The target is the BRCT domain of DNA ligase from Nitratiruptor sp.

Target sequence: VENSPLAHKTVVLTGEMKLPRSKIKELLERAGAHVTNSVSHHTDYVFYGENPGSKFQKAQQLGVPLLPEEKMWELLKEAGIEA

Starting binder sequence: SPEGDEMQHELMKVLKARMKRLGLSEQTRKRLSARFNDLYEDHPEVSARRLYAIMVREVDRVARNQ

The two are predicted to dock like this:
Amino acid sequence: VENSPLAHKTVVLTGEMKLPRSKIKELLERAGAHVTNSVSHHTDYVFYGENPGSKFQKAQQLGVPLLPEEKMWELLKEAGIEA
Amino acid sequence: SPEGDEMQHELMKVLKARMKRLGLSEQTRKRLSARFNDLYEDHPEVSARRLYAIMVREVDRVARNQ
């Protein structure tokens, strides 16, 4: 967790990903992230999969970094978590 | 909930198969998939199965009008 690039980050998930949302939340929490349901100015990253909806647009409006699902898996791997 | 998330994940696959079977364009299938995602993400008080039923009706209506 100390060397996790996701430690103490607040993140939001949107769109279709390869695993169910709760499983991905579990992995992100193991990496030290705080997963929330709403995008705000306090959100560090929005991870998006296929066909994202309104949360993607909210992130654009608020200037919150949007990262593709592939980057999420890379960060999880850097945190020592592989699915 | 974990059960709801697993159900939505599987129901999205089923919905996509229905859309392809009905001959909806790729653009339309993407739009409707995003709508299902929005409904699920925005309505935690409604079960995935209920939202899926709503989406099936919408998909079928769109297919009839194409």
């Amino acid at each position: 967790v100390e060397n996790s690039p996701l430690a103490h980050k607040t993140v939001v998930l949107t769109g279709e990903m390869k695993l169910p949302r709760s499983k991905i939340k579990e992995l992100l929490e193991r990496a030290g992230a705080h997963v929330t349901n709403s995008v705000s100015h306090h959100t560090d990253y929005v991870f998006y999969g296929e066909n994202p909806g309104s949360k993607f647009q909210k992130a654009q409006q608020l200037g919150v970094p949007l990262l593709p699902e592939e980057k999420m898996w890379e960060l999880l791997k850097e945190a020592g978590i592989e699915a | 909930s974990p059960e709801g998330d697993e159900m939505q994940h599987e129901l999205m696959k089923v919905l996509k198969a229905r859309m392809k079977r009905l001959g909806l364009s790729e653009q339309t299938r993407k739009r409707l998939s995003a709508r299902f995602n929005d409904l699920y993400e925005d309505h935690p008080e409604v079960s995935a199965r209920r939202l899926y039923a709503i989406m099936v009706r919408e998909v079928d209506r769109v297919a009839r009008n194409q």

Every structure and outcome here reflects a computed view of the interface, and none is a laboratory measurement.

What does P2→Y do to the binder's affinity for the target? Nothing meaningful; predicted affinity holds steady. In the starting binder, our initial baseline, P2 sits in the first helix and rests against the target's S22. Tyrosine rests against the same residue, and the binder's D5 picks up an extra hydrogen bond to that serine. The larger ring finds no new partner, which may be why it adds so little. The baseline stays as it is.

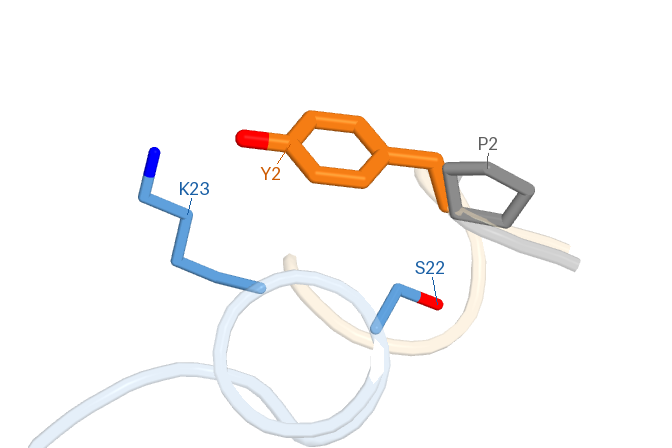
Close-up of P2→Y, with the old side chain in gray, the new one in orange and the target's S22 and K23 in blue. These views use one predicted model apiece and draw its polar contacts as dashes; a bond that most other predictions lack is treated as absent in the text.

Would D38→F make the binder better? Probably not; its predicted binding looks far worse. D38, in the binder's second helix, lies against the target's G53 and hydrogen bonds to both the backbone and the side chain of S54. Phenylalanine touches both residues, but its ring cannot make those bonds. The binder's K30, S33 and N37 also lose their hold on the target's N51. New contacts, from binder D42 to target S54 and from binder N37 to target E16, apparently cannot make up for the missing carboxylate, and the replacement is dropped.

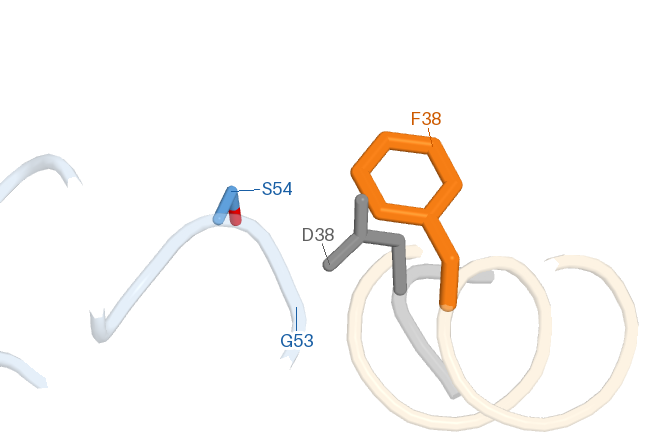
Close-up of D38→F beside the target's G53 and S54.

Can I order N37→H without worrying about losing binding? No, binding is predicted to drop sharply. In the baseline, this second-helix asparagine sits against the target's G15 and hydrogen bonds to the backbone of the target's N51. With histidine, the binder cannot be placed reliably on the target, so there are no new contacts to inspect. One possibility is that a ring is too bulky for a spot so close to the target's loops. N37 stays.

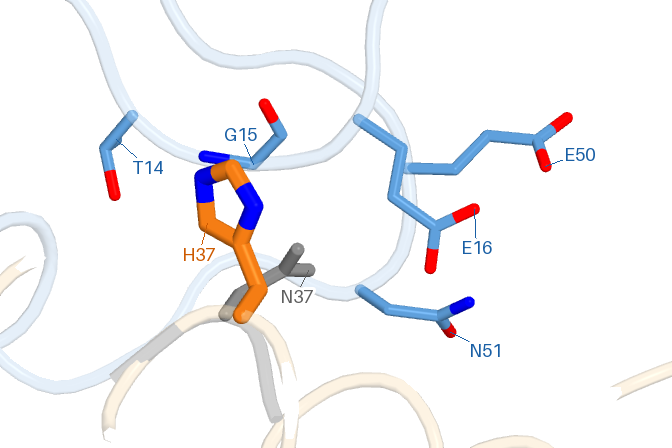
Close-up of N37→H among the target's T14, G15, E16, E50 and N51.

What does A53→R do to binding? Nothing notable; modelled binding stays level. Position 53 is in the binder's third helix, where neither alanine nor arginine makes lasting contact with the target. Even a big change in size and charge can pass unnoticed when the side chain has no partner across the interface. The baseline keeps its alanine.

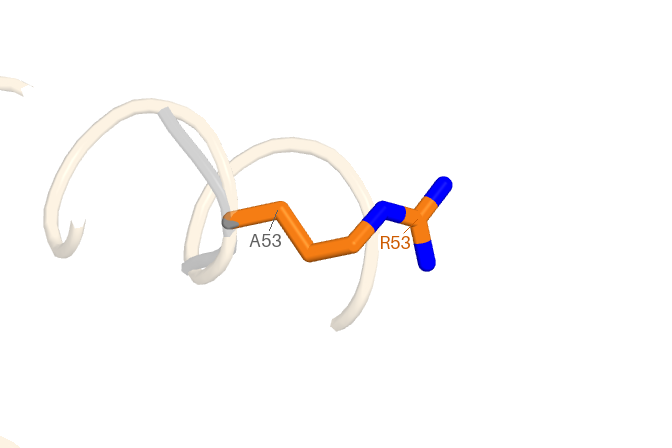
Close-up of A53→R, with no target residue near enough to be drawn.

Does the A34→I design represent an improvement in binding to the target? Yes, a predicted improvement. A34, in the binder's second helix, touches the target's N51, and isoleucine keeps that partner. Its larger, branched side chain may fit more snugly against the loop. Elsewhere, the binder's H9 gains a hydrogen bond to the backbone of the target's K18, while binder K30 and E41 lose their packing against target N51 and K55, respectively. The benefit could therefore also involve a small shift of the whole interface. This design becomes the baseline.

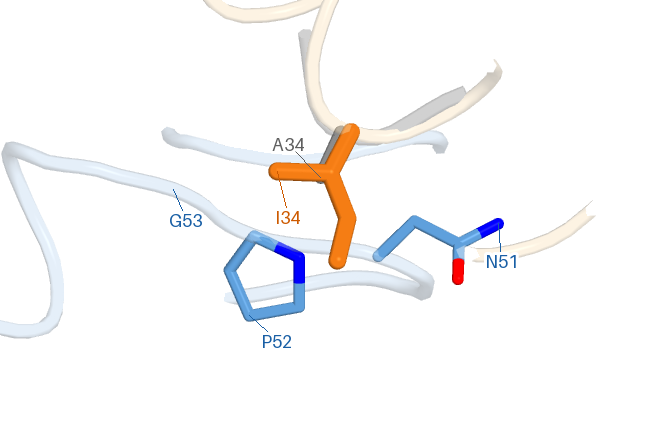
Close-up of A34→I beside the target's N51, P52 and G53.

What does R50→K do to the binder's affinity? Nothing meaningful; computed affinity is about the same. The replacement preserves a positive charge in the third helix, and neither side chain settles against the target. The bond from the binder's H9 to the backbone of the target's K18 disappears at no evident cost, which suggests that this bond alone does not explain the gain from A34→I. The baseline retains R50.

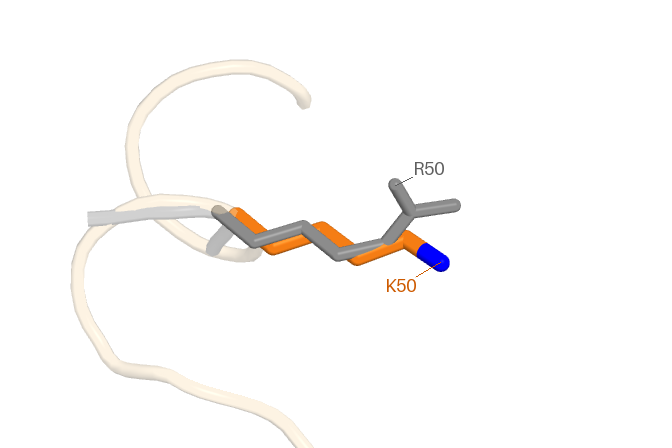
Close-up of R50→K, with no target residue close enough to show.

Would N37→K make the binder better? Probably not; the prediction looks much worse. In the current baseline, the binder's N37 hydrogen bonds to the backbone of the target's N51. Lysine trades a short, neutral amide for a long, positively charged chain, and no dependable bound arrangement emerges. As with histidine, the side chain may simply not fit the space that asparagine occupies. The replacement is set aside.

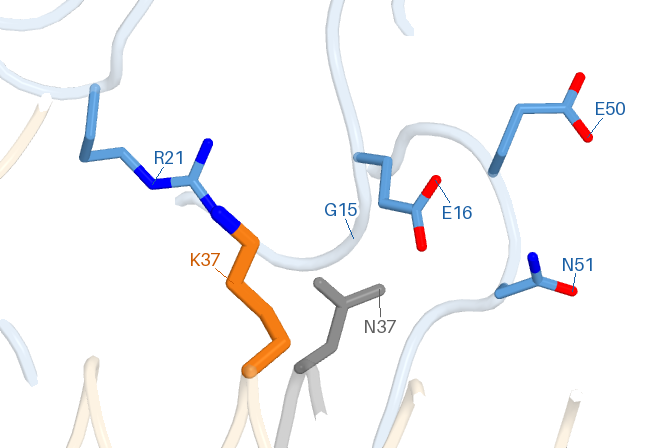
Close-up of N37→K with the target's G15, E16, R21, E50 and N51.

Can I order D5→Y and expect to keep binding? No, predicted binding falls steeply. D5, in the binder's first helix, nestles against the target's R21 and S22 and hydrogen bonds to the backbone of S22. Tyrosine keeps only the packing against S22. The binder's P2 also comes away from that serine, and its H9 loses the bond to the target's K18. A short carboxylate is well suited to accepting a backbone hydrogen bond beside an arginine, a job that a bulky aromatic side chain probably cannot do here. D5 remains.

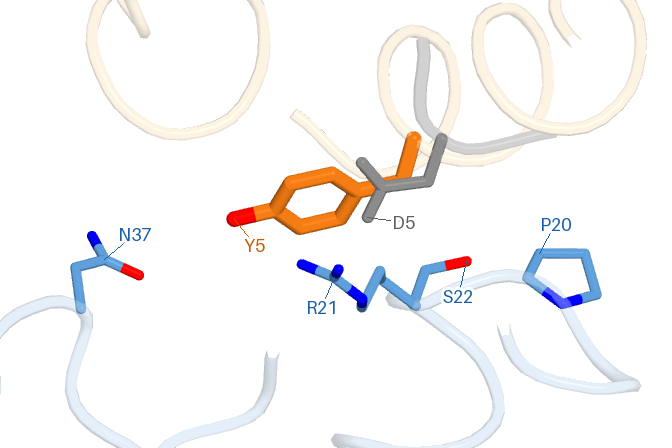
Close-up of D5→Y near the target's P20, R21 and S22.

What does D5→E do to binding? It weakens predicted binding, though less than tyrosine does. Glutamate preserves the charge, the packing against the target's R21 and S22, and the backbone hydrogen bond. The binder's E41 regains contact with the target's K55, while binder P2 and H9 lose their links to target S22 and K18. These changes do not clearly explain the decline. Perhaps fitting in the extra methylene group nudges the first helix out of its preferred position. The baseline keeps aspartate.

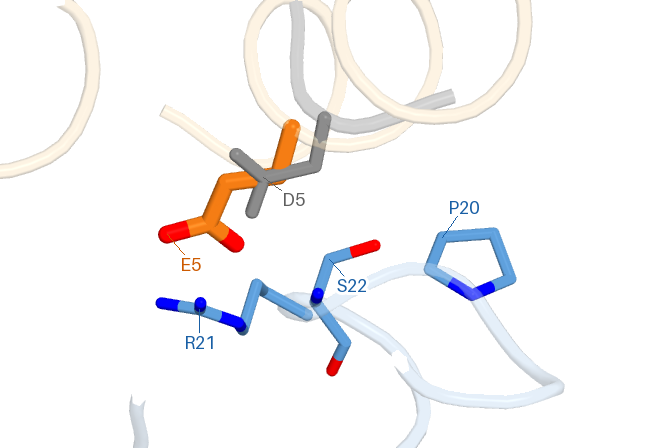
Close-up of D5→E near the target's P20, R21 and S22.

Does Y40→Q represent an improvement in binding? Yes, the computed binding improves. Position 40 is in the binder's second helix, and neither tyrosine nor glutamine consistently touches the target. Its neighbor E41 gains packing against the target's K55, while binder P2 and D5 lose their packing against target S22 and R21, respectively. The effect seems indirect, perhaps a change in how the helix presents E41. Yet the same K55 contact appears with D5→E, so it is no guarantee of a gain. Q40 joins I34 in the baseline.

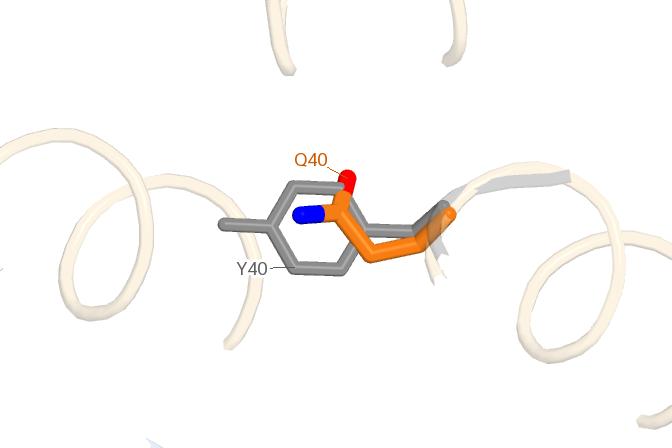
Close-up of Y40→Q, with no target residue near enough to appear.

What does Q8→N do to the binder's affinity for the target? It raises the predicted affinity. The replacement shortens an amide side chain in the first helix, and neither version has a stable partner on the target. The binder's D5 recovers its packing against the target's R21, while the binder's N37 loses its hydrogen bond to the backbone of the target's N51. A subtle resettling of the first helix is plausible, but the contacts leave the cause open. N8 is carried forward in the new baseline.

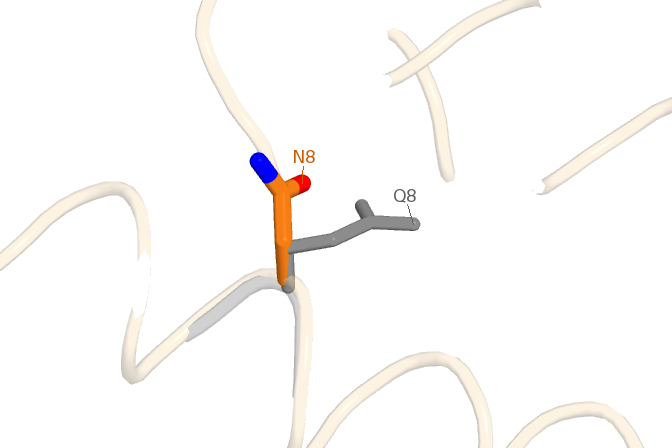
Close-up of Q8→N, with no target residue close enough to be drawn.

Would K20→R make the binder better? Probably not; predicted binding looks unchanged. Lysine and arginine both put a positive charge at this first-helix position, and neither engages the target in a sustained way. Arginine offers more hydrogen bond donors, but they seem to have nothing on the target to reach. The baseline keeps K20.

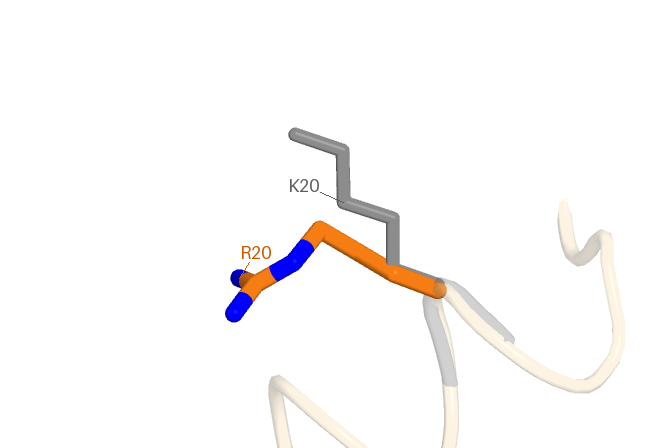
Close-up of K20→R, with no target residue near enough to show.

Can I order D5→Y on this newer baseline without worrying about losing binding? No, a large drop is predicted here too. Tyrosine again touches the target's S22 but gives up aspartate's hydrogen bond to its backbone and the packing against R21. This time the binder's K30 also loses a hydrogen bond to the target's N51. The same local losses on both baselines, with different side effects, point to position 5 itself as the likely cause. The replacement is not kept.

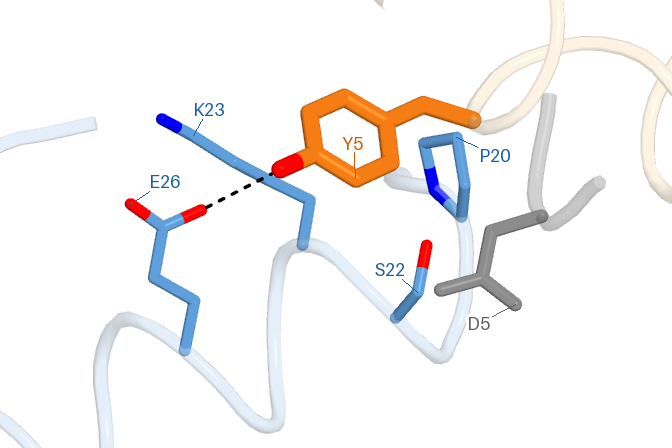
Close-up of D5→Y, with the old binder laid onto the new pose, near the target's P20, S22, K23 and E26.

What does D5→L do to binding? It greatly weakens binding in the prediction. Leucine branches at the same point as aspartate, but its nonpolar side chain cannot hydrogen bond to the backbone of the target's S22 or complement the charge of R21. The design yields no trustworthy placement on the target. Taken with tyrosine and glutamate, this suggests that the site favors both a carboxylate and a short reach. D5 stays.

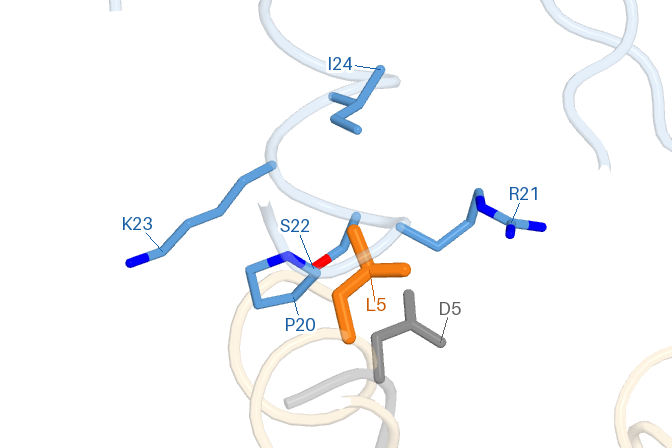
Close-up of D5→L, with the variant laid onto the earlier design's pose, beside the target's P20, R21, S22, K23 and I24.

Does the K30→L design represent an improvement in binding? No, a predicted regression. K30, in the binder's second helix, hydrogen bonds to the target's N51 in this baseline. Leucine still touches N51, but its side chain has no donor to offer. Since no other contact changes, the lost polar interaction is the simplest explanation, and K30 is retained. Compare the binder's position 34, where a larger nonpolar side chain helps: the same target residue can favor different chemistry from different neighbors.

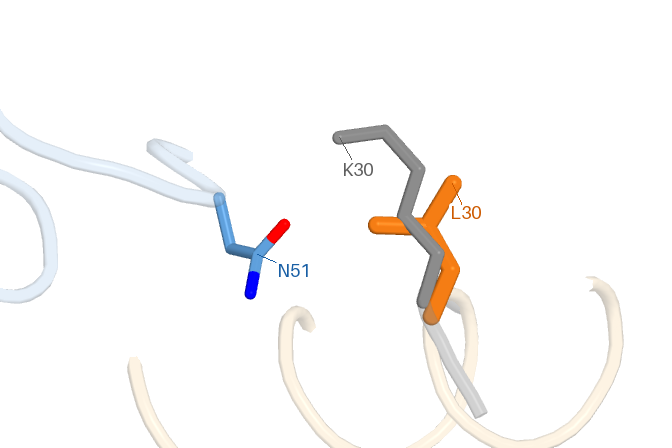
Close-up of K30→L beside the target's N51.

What does E41→L do to the binder's affinity? It lowers the expected affinity severely. From the second helix, E41 hydrogen bonds to the target's T14 and the backbone of G15, lies against T14 and K55, and forms a salt bridge with R21. A leucine side chain can supply neither the hydrogen bonds nor the charge, and the modelled complex becomes too uncertain to read. The glutamate probably serves as a polar anchor, and it stays in the baseline.

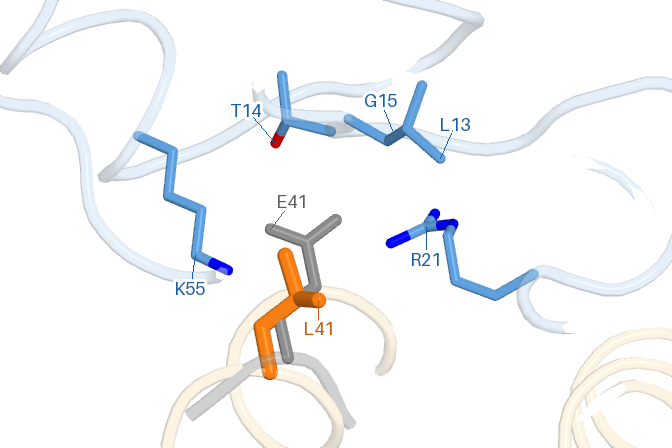
Close-up of E41→L, with the variant laid onto the earlier design's pose, among the target's L13, T14, G15, R21 and K55.

Would N37→D make the binder better? Probably not; computed binding looks far worse. In this baseline, the binder's N37 simply rests against the target's G15, yet with aspartate the binder finds no convincing position on the target. The two side chains are nearly the same size, so bulk cannot explain every loss at this position. Aspartate removes a hydrogen bond donor and adds a negative charge near the target's E16 and the binder's own D38 and E41. A need for a compact, neutral amide would fit histidine, lysine and aspartate alike. N37 is retained.

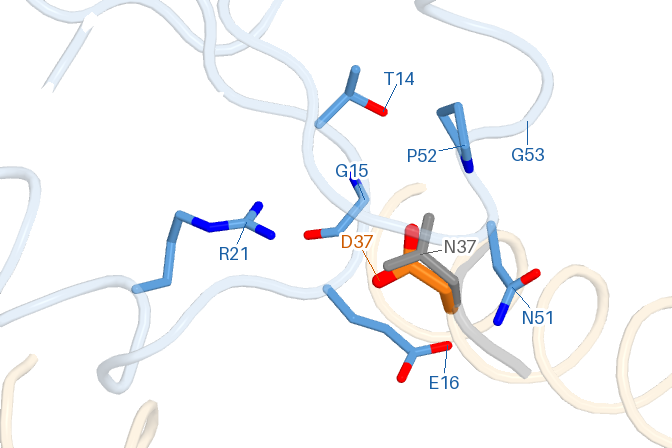
Close-up of N37→D, with the variant laid onto the earlier design's pose, near target residues including G15, E16, R21 and N51.

The best design overall carries Q8→N, A34→I and Y40→Q. It is predicted to bind far better than the starting binder, and its interface is modelled with confidence.

Final binder sequence: SPEGDEMNHELMKVLKARMKRLGLSEQTRKRLSIRFNDLQEDHPEVSARRLYAIMVREVDRVARNQ

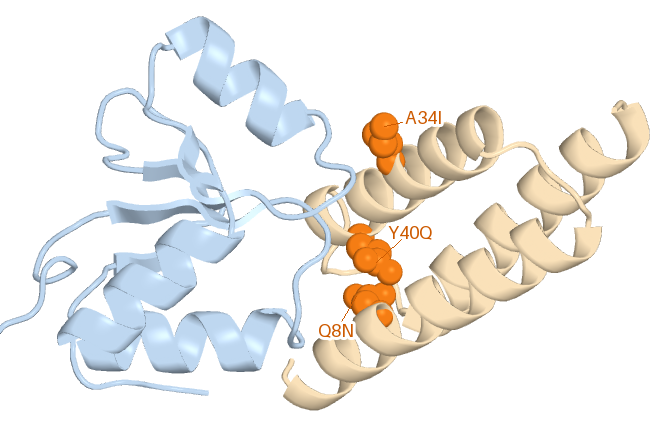
The whole final complex, with the target in pale blue, the binder in pale orange and the side chains changed by Q8→N, A34→I and Y40→Q as orange spheres.

For this target, the predictions favor closely fitted polar side chains on the binder's first two helices. They favor aspartate at position 5, against the target's R21 and the backbone of S22; asparagine at 37, beside the target's G15; aspartate at 38, bonded to the target's S54; and glutamate at 41, linking the target's T14, G15 and R21. Around the target's N51, they prefer a hydrogen bond donor such as lysine at binder position 30, and isoleucine over alanine at 34.

The rest of the modelled interface goes untested by any replacement. The binder's E6 meets the target's P20, its H9 lies along the target's K18 to P20, its S33 touches the target's N51, and its M12 and K16 engage the target's E16 through packing and a salt bridge, respectively. Away from direct contact, the predictions favor N8 and Q40 in the binder, for reasons that remain uncertain.

The changes to avoid, by these predictions, are nonpolar or aromatic side chains in place of the binder's polar contacts at 5, 30, 38 and 41, and histidine or lysine at 37. Even the conservative-looking D5→E and N37→D cost predicted binding, while the replacements tried at binder positions 2, 20, 50 and 53 make little difference.